A tyrosine sits at the heart of this site on an Sm domain-containing protein from unclassified Candidatus Bathyarchaeota. It projects from a strand, with hydrophobic side chains, arginines and a glutamate-rich helix nearby. The binder is an antibody Fv. Every structure and binding effect described here is computed, and none has been measured.

Target sequence: MLRLAAVAGRRFFEELGQLINKTVQVEDSEGKVLEGVLLGYDANSMSICLGDVKGEKGTKVHRVFVYGSTIARISASERPFNLEGLAERLERVFPNMVRLYADAGIIVVMDKIRVNESGIVEGSGPAADRVRDIYERFISETA

Starting design: VH: QVQLVQSGAEVKKPGSSVKVSCKASGGTFNVDPIHWVRQAPGQGLEWIGRIFLIFDDTNYNQKFKGRATITADKSTSTAYMELSSLRSEDTAVYYCARVVQKWPYSTAYWGQGTLVTVSS VL: QIQLTQSPSSLSASVGDRVTITCSASSSEIRIYWYQQKPGKAPKAWIYYTNKLQSGVPSRFSGSGSGTDYTLTISSLQPEDFATYYCQQYYERPSTFGGGTKVEIK

Structure prediction before any mutation:
């Protein structure tokens, strides 16, 4: 069913999911803008959870839940993911097997496991599981 | 040892097409991207595009999108760049380059260049 | 796309001189690669990740910079250093080159 959602709908949730753990700006129906880390969303209501939210006057709020019915738009500035930092972590476990391609936004491990800022894009098996563990620890330590 | 050998010089008429080949030896052809760069006489370097075989991903400089086509043949370890609708300003030396990025190191190996002359 | 502006476009210097070539980017948070090209030859990789020398590159060469401003420096120019030097970025698409700096030995 999810694959059979409209092509635009499938792409929509893929793009939104890629913003998890990234800073976004959320404009509500009244024109107010919140900036914070997207922690999750509910696909049915389109409600979202933001962390470490900064208001317009520098107010800091640990968590803000925004009801989907009040959201006018969600925007994300390009924020450089620290691919070099992740590659360094991976190199320690997979020496001489890590390739970083910044223009593609991707790391290749063992010439077959592909990792980007959203996690493993391709690859399976024990090595891929190890790469996933390293990635997950990396993003938790830098979130 | 990584080596790139390009096809020989070509003379073309305006409006025609040229296809330059770049045969790679050594290294990991299907993992390392192959880039194409040109240099008009007395001018600087201009990036045309690149191909990642492992990702089946090709990216082009917008200036050449619609005229440039980059392809590759894994069985012969050969990359190709085809430029259509040639004009006199397309006269240049065309280089292929294999970019090897094995963290924390990065390098590029260049082919010898292929002179393409476009004249009527 | 990111524009790279090299300065100067050419220079003449004597053996033993300190030479500095600049590469200014239109955007920050990039990595700069430097290439050396001699007449009639393909470019050679020279400096990667802004400040790391390729194998075989003499220690008189150095790279530095951050943000939008990057440099290649030759601490004591030698006759074999005359060439054109190009900066390049691979960080954003399309990849772009600077216009080049021709170094001539007096």
């Amino acid at each position: 069913m999810l694959r059979l959602a409209a092509v635009a709908g499938r792409r929509f949730f893929e793009e939104l999911g890629q913003l998890i753990n990234k800073t976004v700006q959320v404009e509500d129906s009244e024109g107010k803008v919140l900036e914070g880390v997207l922690l999750g969303y509910d696909a049915n209501s389109m409600s979202i959870c933001l962390g470490d939210v900064k208001g317009e006057k520098g107010t800091k709020v640990h968590r803000v839940f925004v009801y989907g019915s009040t959201i006018a738009r969600i925007s994300a500035s390009e924020r450089p993911f620290n691919l070099e930092g992740l590659a360094e972590r991976l190199e320690r476990v997979f020496p001489n097997m890590v390739r970083l391609y910044a223009d593609a936004g991707i790391i290749v491990v063992m010439d077959k496991i592909r990792v980007n800022e959203s996690g493993i894009v391709e690859g399976s098996g024990p090595a891929a599981d190890r790469v996933r563990d390293i990635y997950e620890r990396f993003i938790s330590e830098t979130a | 040892q990584v080596q790139l050998v390009q096809s020989g010089a070509e003379v073309k008429k305006p409006g025609s097409s040229v296809k330059v080949s770049c045969k790679a030896s050594g290294g990991t052809f299907n993992v390392d991207p192959i880039h194409w760069v040109r240099q008009a006489p007395g001018q600087g370097l201009e990036w045309i595009g690149r191909i990642f075989l492992i990702f089946d991903d090709t990216n082009y400089n917008q200036k050449f999108k619609g005229r440039a086509t980059i392809t590759a043949d894994k069985s012969t370890s050969t990359a190709y760049m085809e430029l259509s609708s040639l004009r006199s300003e397309d006269t240049a030396v065309y280089y292929c380059a294999r970019v090897v990025q094995k963290w924390p190191y990065s390098t590029a190996y260049w082919g010898q260049g292929t002179l393409v002359t476009v004249s009527s | 796309q990111i524009q790279l502006t090299q300065s100067p476009s050419s220079l003449s210097a004597s053996v033993g001189d300190r030479v500095t070539i600049t590469c200014s980017a239109s955007s920050s948070e990039i990595r700069i690669y430097w290439y050396q090209q001699k007449p009639g030859k393909a470019p050679k990789a020279w400096i990667y990740y802004t400040n790391k020398l390729q194998s075989g590159v003499p220690s008189r060469f150095s790279g530095s910079g951050s943000g939008t401003d990057y440099t290649l420096t030759i601490s004591s120019l030698q006759p074999e250093d005359f060439a054109t030097y190009y900066c390049q970025q691979y960080y954003e698409r399309p990849s772009t080159f600077g216009g080049g700096t021709k170094v001539e030995i007096k």

Binder residues are marked HC (heavy chain) or LC (light chain), and unmarked residues are the target's. Numbering runs sequentially along each chain. At the start, that tyrosine, Tyr101, meets all three HC binding loops.

## Tyrosine at HC 33

Is binding gained or reduced with HC Pro33 to Tyr?

Prediction: Greatly reduced, so the starting design stays.

The proline, in the first HC loop, rests against Tyr101. The variant cannot be placed reliably on the target, so its contacts are unknown, but a bulky ring may simply not fit here.

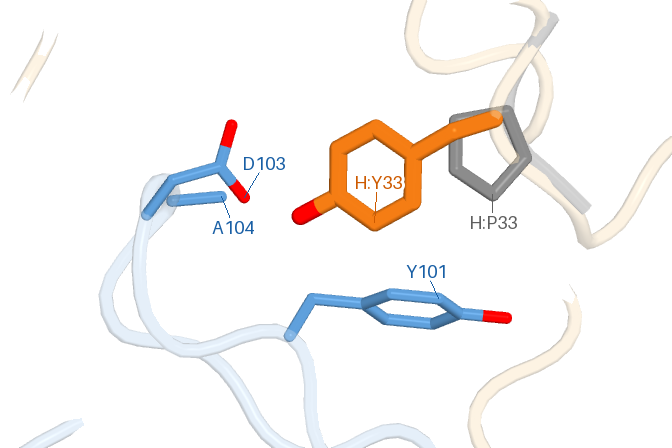
HC Pro33 (gray) to Tyr (orange), laid onto the earlier pose, with target Tyr101, Asp103 and Ala104 in blue. Here and below, any dashes link polar atoms that lie close in one sampled model; the text counts only contacts that most of the models share.

## Threonine at HC 33

Where does HC Pro33 to Thr stand relative to the starting design?

Prediction: Ahead, making it the best design so far.

Threonine only grazes Tyr101, but HC Ile54 now meets that ring, and HC Gln101 gains hydrogen bonds to Arg99 and Leu100. These gains seem to outweigh losing a salt bridge to Arg99, a hydrogen bond to Arg114 and a contact with Asp111.

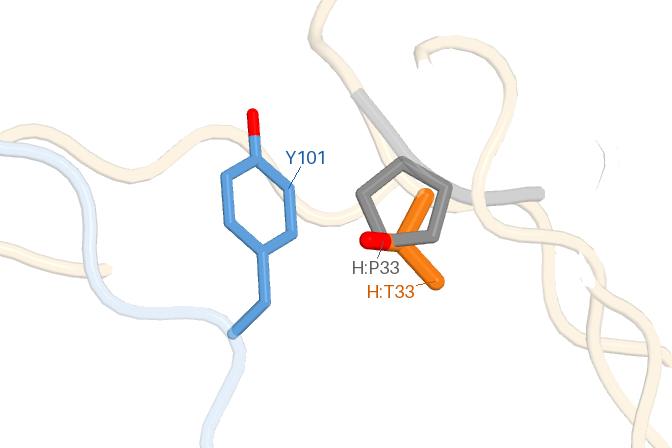
HC Pro33 to Thr beside target Tyr101, with the old binder laid onto the new pose.

## Isoleucine at HC 55

Would HC Phe55 to Ile lose grip on the target?

Prediction: Yes, its grip would loosen, so the swap is set aside.

From the second HC loop, phenylalanine spans Tyr101, Ile106, Val108 and Arg114. Isoleucine reaches only Arg114, and the binder shifts. In this setting, the smaller side chain probably covers too little of the strands.

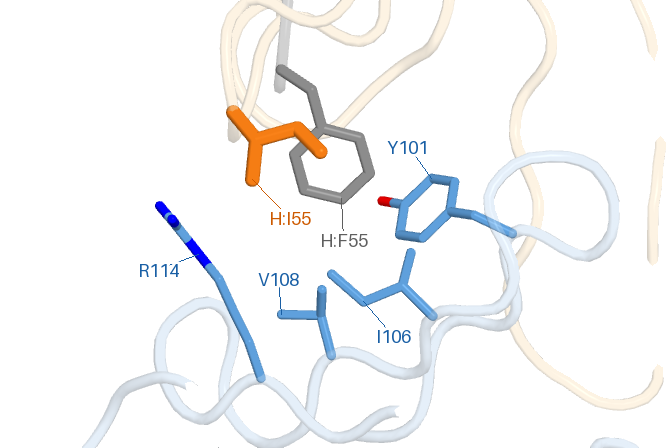
HC Phe55 to Ile, with target Tyr101, Ile106, Val108 and Arg114.

## Aspartate at LC 29

Would ordering LC Glu29 to Asp give you a better binder?

Prediction: No, a roughly equivalent one, and glutamate stays.

In the current pose, neither acid makes lasting contact with the target from this spot in the first LC loop. HC Gln101 loses its hydrogen bond to Leu100 at no evident cost.

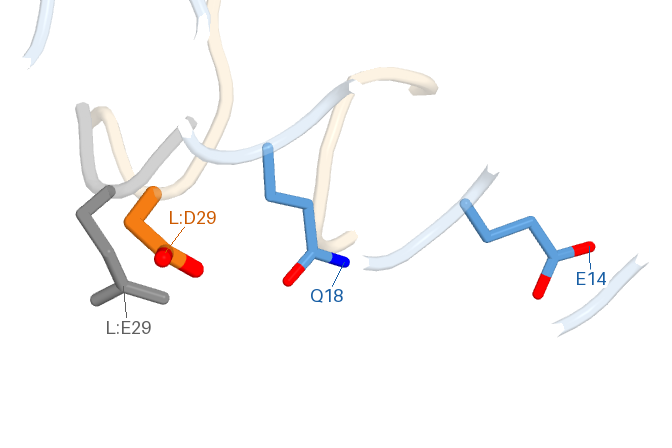
LC Glu29 to Asp, with target Glu14 and Gln18.

## Threonine at LC 27

True or false: LC Ser27 to Thr binds less tightly than the best design so far.

Prediction: False; binding is roughly equal, and serine stays.

Threonine adds a methyl group to the same loop, but neither side chain engages the target.

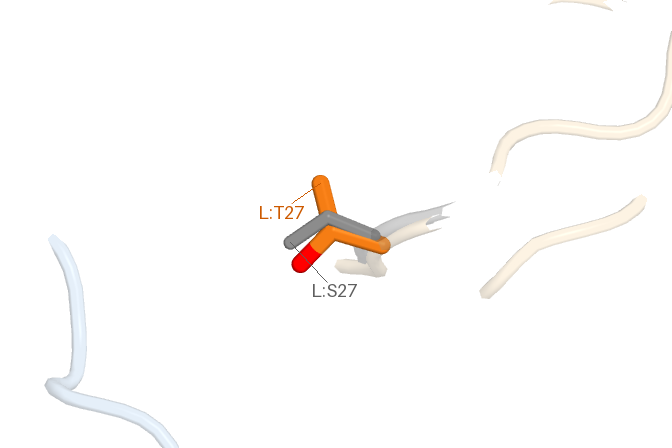
LC Ser27 to Thr, with the old binder laid onto the new pose and no target residue close enough to draw.

## Swaps in both third loops

Is combining HC Gln101 to Pro, LC Tyr90 to His and LC Arg93 to Leu a downgrade?

Prediction: Yes, a downgrade, and none is kept.

The pose shifts. Proline lies against Arg99 and Tyr101 and bonds to the Leu100 backbone, but lacks glutamine's hydrogen bond to Arg99. Histidine meets Asp103 more fully than tyrosine does, while leucine gives up arginine's salt bridge, hydrogen bond and packing there. That loss is a plausible cause, though no variant isolates it.

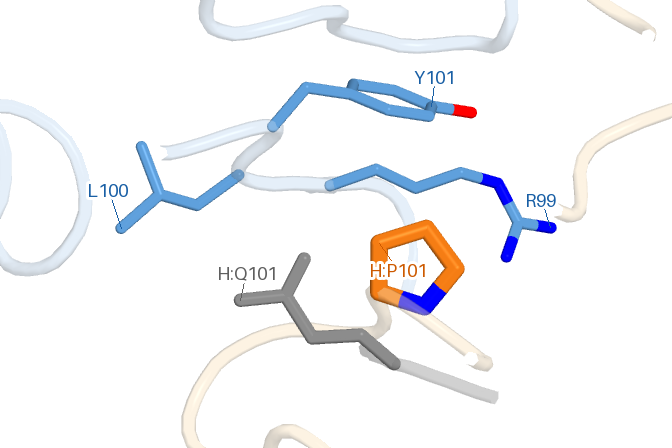
HC Gln101 to Pro, with target Arg99, Leu100 and Tyr101.

## Leucine at HC 103

Is binding gained or reduced with HC Trp103 to Leu?

Prediction: Sharply reduced, so tryptophan stays.

This third-loop tryptophan lies between the helix (Glu84, Ala87, Glu88, Glu91) and the strand (Val98, Leu100), its backbone hydrogen-bonded to that of Val98. The variant has no dependable pose. Leucine is probably too small to replace the double ring.

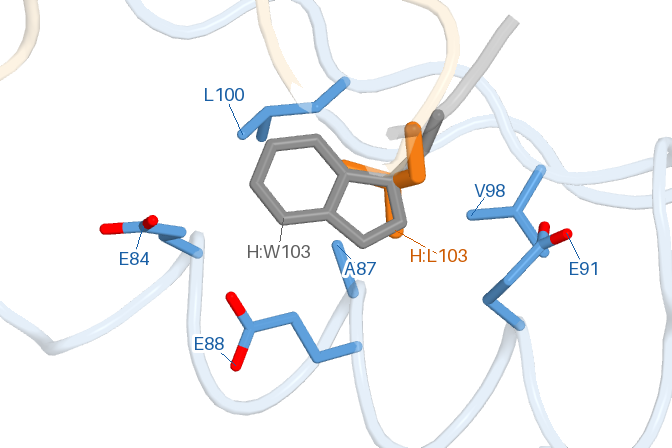
HC Trp103 to Leu, with target Glu84, Ala87, Glu88, Glu91, Val98 and Leu100.

## Leucine at LC 29

Where does LC Glu29 to Leu stand against the best design so far?

Prediction: Behind it, so the swap is dropped.

Like glutamate, leucine finds no stable partner. Elsewhere, LC Tyr91 loses packing against Glu84, and LC Arg93 against Asp103, but the contacts offer no firm explanation.

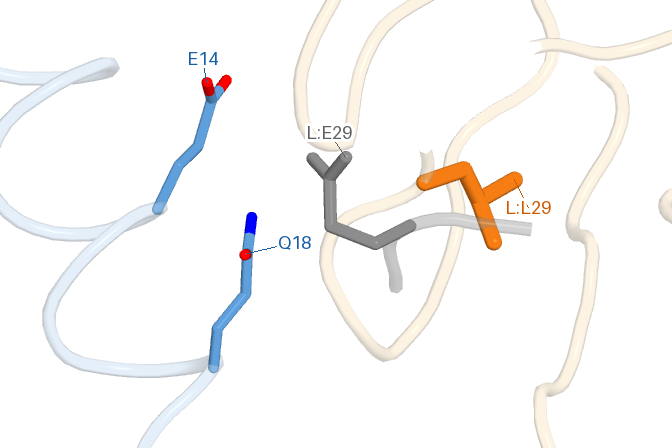
LC Glu29 to Leu, with target Glu14 and Gln18.

## Glycine at LC 27

Would LC Ser27 to Gly loosen the binder's grip?

Prediction: No, its grip stays about the same, and serine remains.

Neither residue holds the target, and HC Trp103 gains a hydrogen bond to Glu88. The same two LC contacts disappear as in the previous variant, so losing them need not be costly.

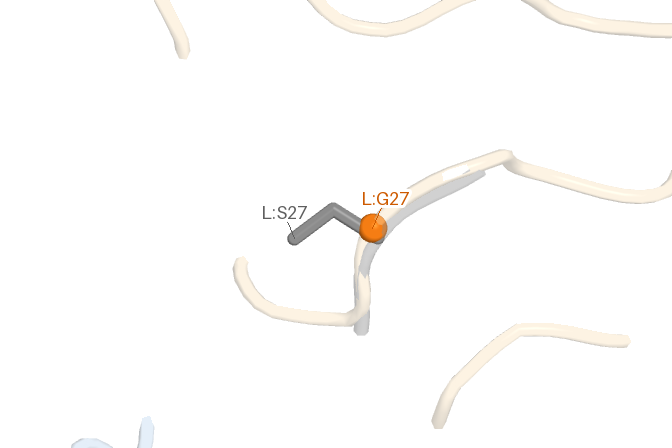
LC Ser27 to Gly, with the old binder laid onto the new pose and no target residue within drawing range.

## Tyrosine at LC 29

Would ordering LC Glu29 to Tyr give you a better binder?

Prediction: Yes, a better binder, and the swap carries forward.

Tyrosine settles against Pro80 in a target loop, and HC Trp103 gains a hydrogen bond to Glu88. Aromatic rings pair well with proline, which may explain why tyrosine finds a hold where glutamate, aspartate and leucine have none in this background.

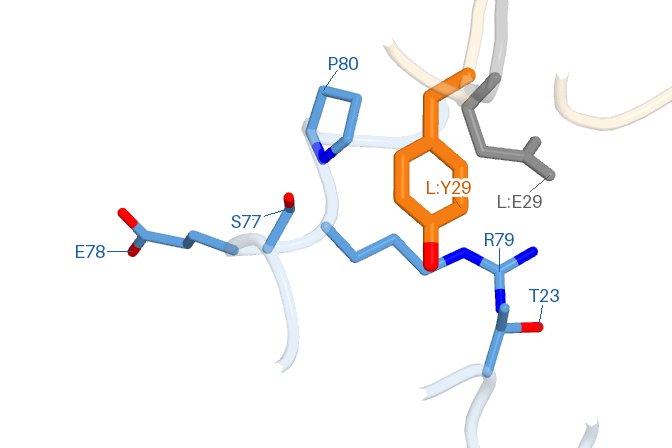
LC Glu29 to Tyr, with the old binder laid onto the new pose, near target Thr23, Ser77, Glu78, Arg79 and Pro80.

## Replacing three aromatic rings

True or false: combining HC Phe52 to Leu, HC Phe55 to Ile and LC Tyr90 to Met weakens binding.

Prediction: False; the variant binds more tightly, and all three swaps are kept.

HC Leu52 holds Tyr101 but lets go of Ala104. HC Ile55 retains Ile106 and Arg114 but not Tyr101 or Val108. LC Met90 merely brushes Ala102 and Asp103, whereas tyrosine presses against Asp103.

These thinner contacts do not explain the gain. Since HC Phe55 to Ile fares worse alone, its effect may depend on its neighbours, or the other swaps may outweigh it.

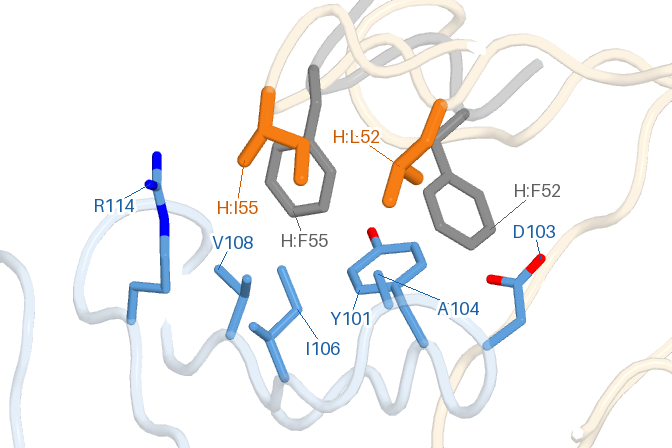
HC Phe52 to Leu and HC Phe55 to Ile, with target Tyr101, Asp103, Ala104, Ile106, Val108 and Arg114.

## Moving charges around

Should HC Val31 to Lys, HC Ile55 to Glu and LC Arg31 to Asn together count as a downgrade?

Prediction: Yes, a large one, and none is kept.

The pose shifts. Lysine keeps valine's contacts with Arg99 and Tyr101 and adds a salt bridge to Asp111, but puts positive charge beside Arg99. Glutamate pairs with Arg114 while losing Ile106. Asparagine reduces the Glu84 salt bridge to a hydrogen bond. Repulsion and lost packing may outweigh the new charge pairs, though no single swap can be blamed.

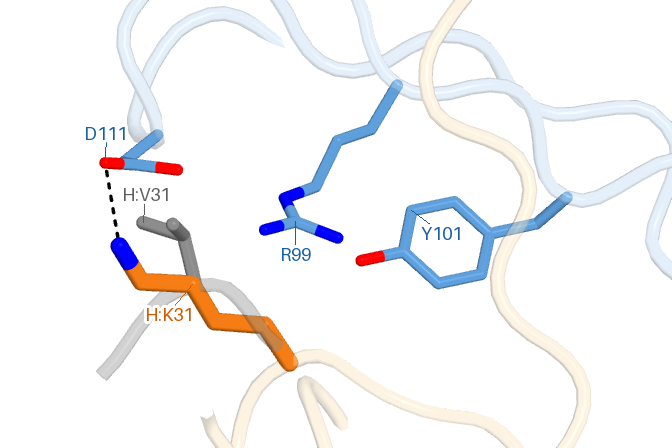
HC Val31 to Lys, with target Arg99, Tyr101 and Asp111.

## Arginine at HC 103

Is binding gained or reduced with HC Trp103 to Arg?

Prediction: Reduced, so tryptophan remains.

Arginine forms salt bridges with Glu84 and Glu91 and preserves the backbone bond to Val98. However, it loses Ala87 and Leu100, and the binder moves. Despite its acidic rim, this pocket appears to prefer a broad ring to a complementary charge.

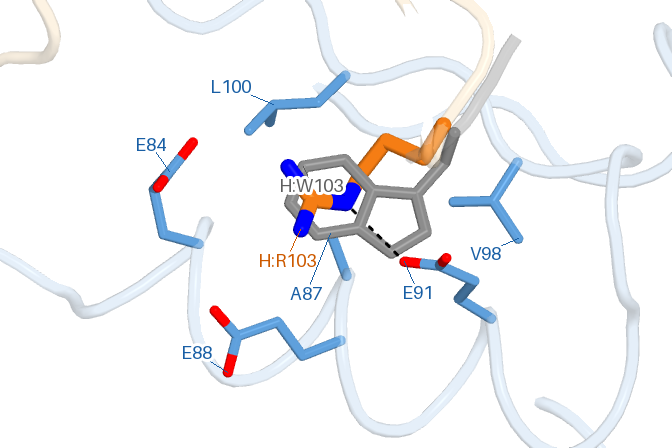
HC Trp103 to Arg, with the old binder laid onto the new pose, among target Glu84, Ala87, Glu88, Glu91, Val98 and Leu100.

## Swaps at HC 31, HC 103 and LC 31

Where does a variant with HC Val31 to Lys, HC Trp103 to Leu and LC Arg31 to Tyr stand?

Prediction: Far behind the best design so far, which stays unchanged.

Lysine again pairs with Asp111. Leucine sits in the tryptophan's pocket but misses Glu84 and Leu100, and tyrosine touches Glu84 without arginine's salt bridge. As the pose shifts, HC Ile55 leaves Ile106 and Arg114. The leucine probably contributes, given how poorly it fares alone.

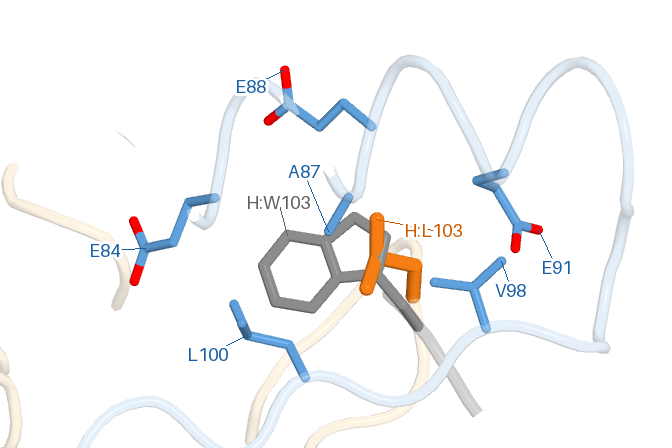
HC Trp103 to Leu in the combined variant, with target Glu84, Ala87, Glu88, Glu91, Val98 and Leu100.

## What this target wants

The best design overall carries HC Thr33, HC Leu52, HC Ile55, LC Tyr29 and LC Met90. It is predicted to bind far better than the start, with a confidently modelled interface.

Final design: VH: QVQLVQSGAEVKKPGSSVKVSCKASGGTFNVDTIHWVRQAPGQGLEWIGRILLIIDDTNYNQKFKGRATITADKSTSTAYMELSSLRSEDTAVYYCARVVQKWPYSTAYWGQGTLVTVSS VL: QIQLTQSPSSLSASVGDRVTITCSASSSYIRIYWYQQKPGKAPKAWIYYTNKLQSGVPSRFSGSGSGTDYTLTISSLQPEDFATYYCQQMYERPSTFGGGTKVEIK

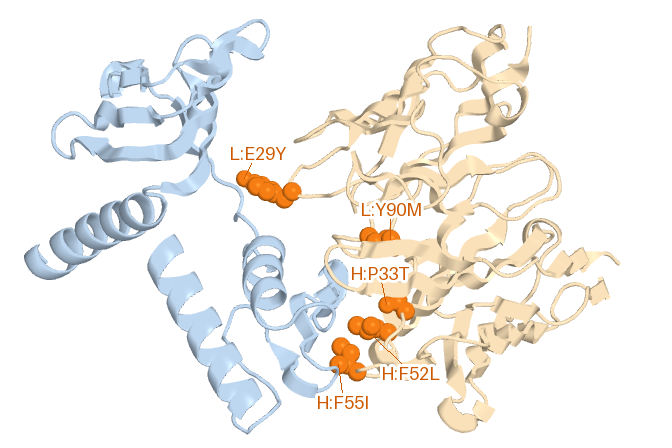
The final complex, with the target pale blue, the binder pale orange and side chains that differ from the start as orange spheres.

The predictions favor tryptophan at HC 103, between helix and strand, and tyrosine at LC 29, against Arg79 and Pro80. Around Tyr101, they favor a small threonine at HC 33 and hydrophobic side chains at HC 52, 54 and 55, which together also cover Ile106, Val108 and Arg114.

In the favored model, HC Arg50 and LC Arg93 hold Asp103, while LC Arg31 and LC Tyr91 hold Glu84. HC Val31, HC Gln101 and HC Lys102 add hydrogen bonds to Tyr101, Arg99 and Asn96. None of these is varied alone, so their individual worth is uncertain. LC 27 tolerates the small residues tried.

The predictions argue against tyrosine at HC 33, leucine at LC 29, leucine or arginine at HC 103, and giving up hydrophobic packing for extra salt bridges.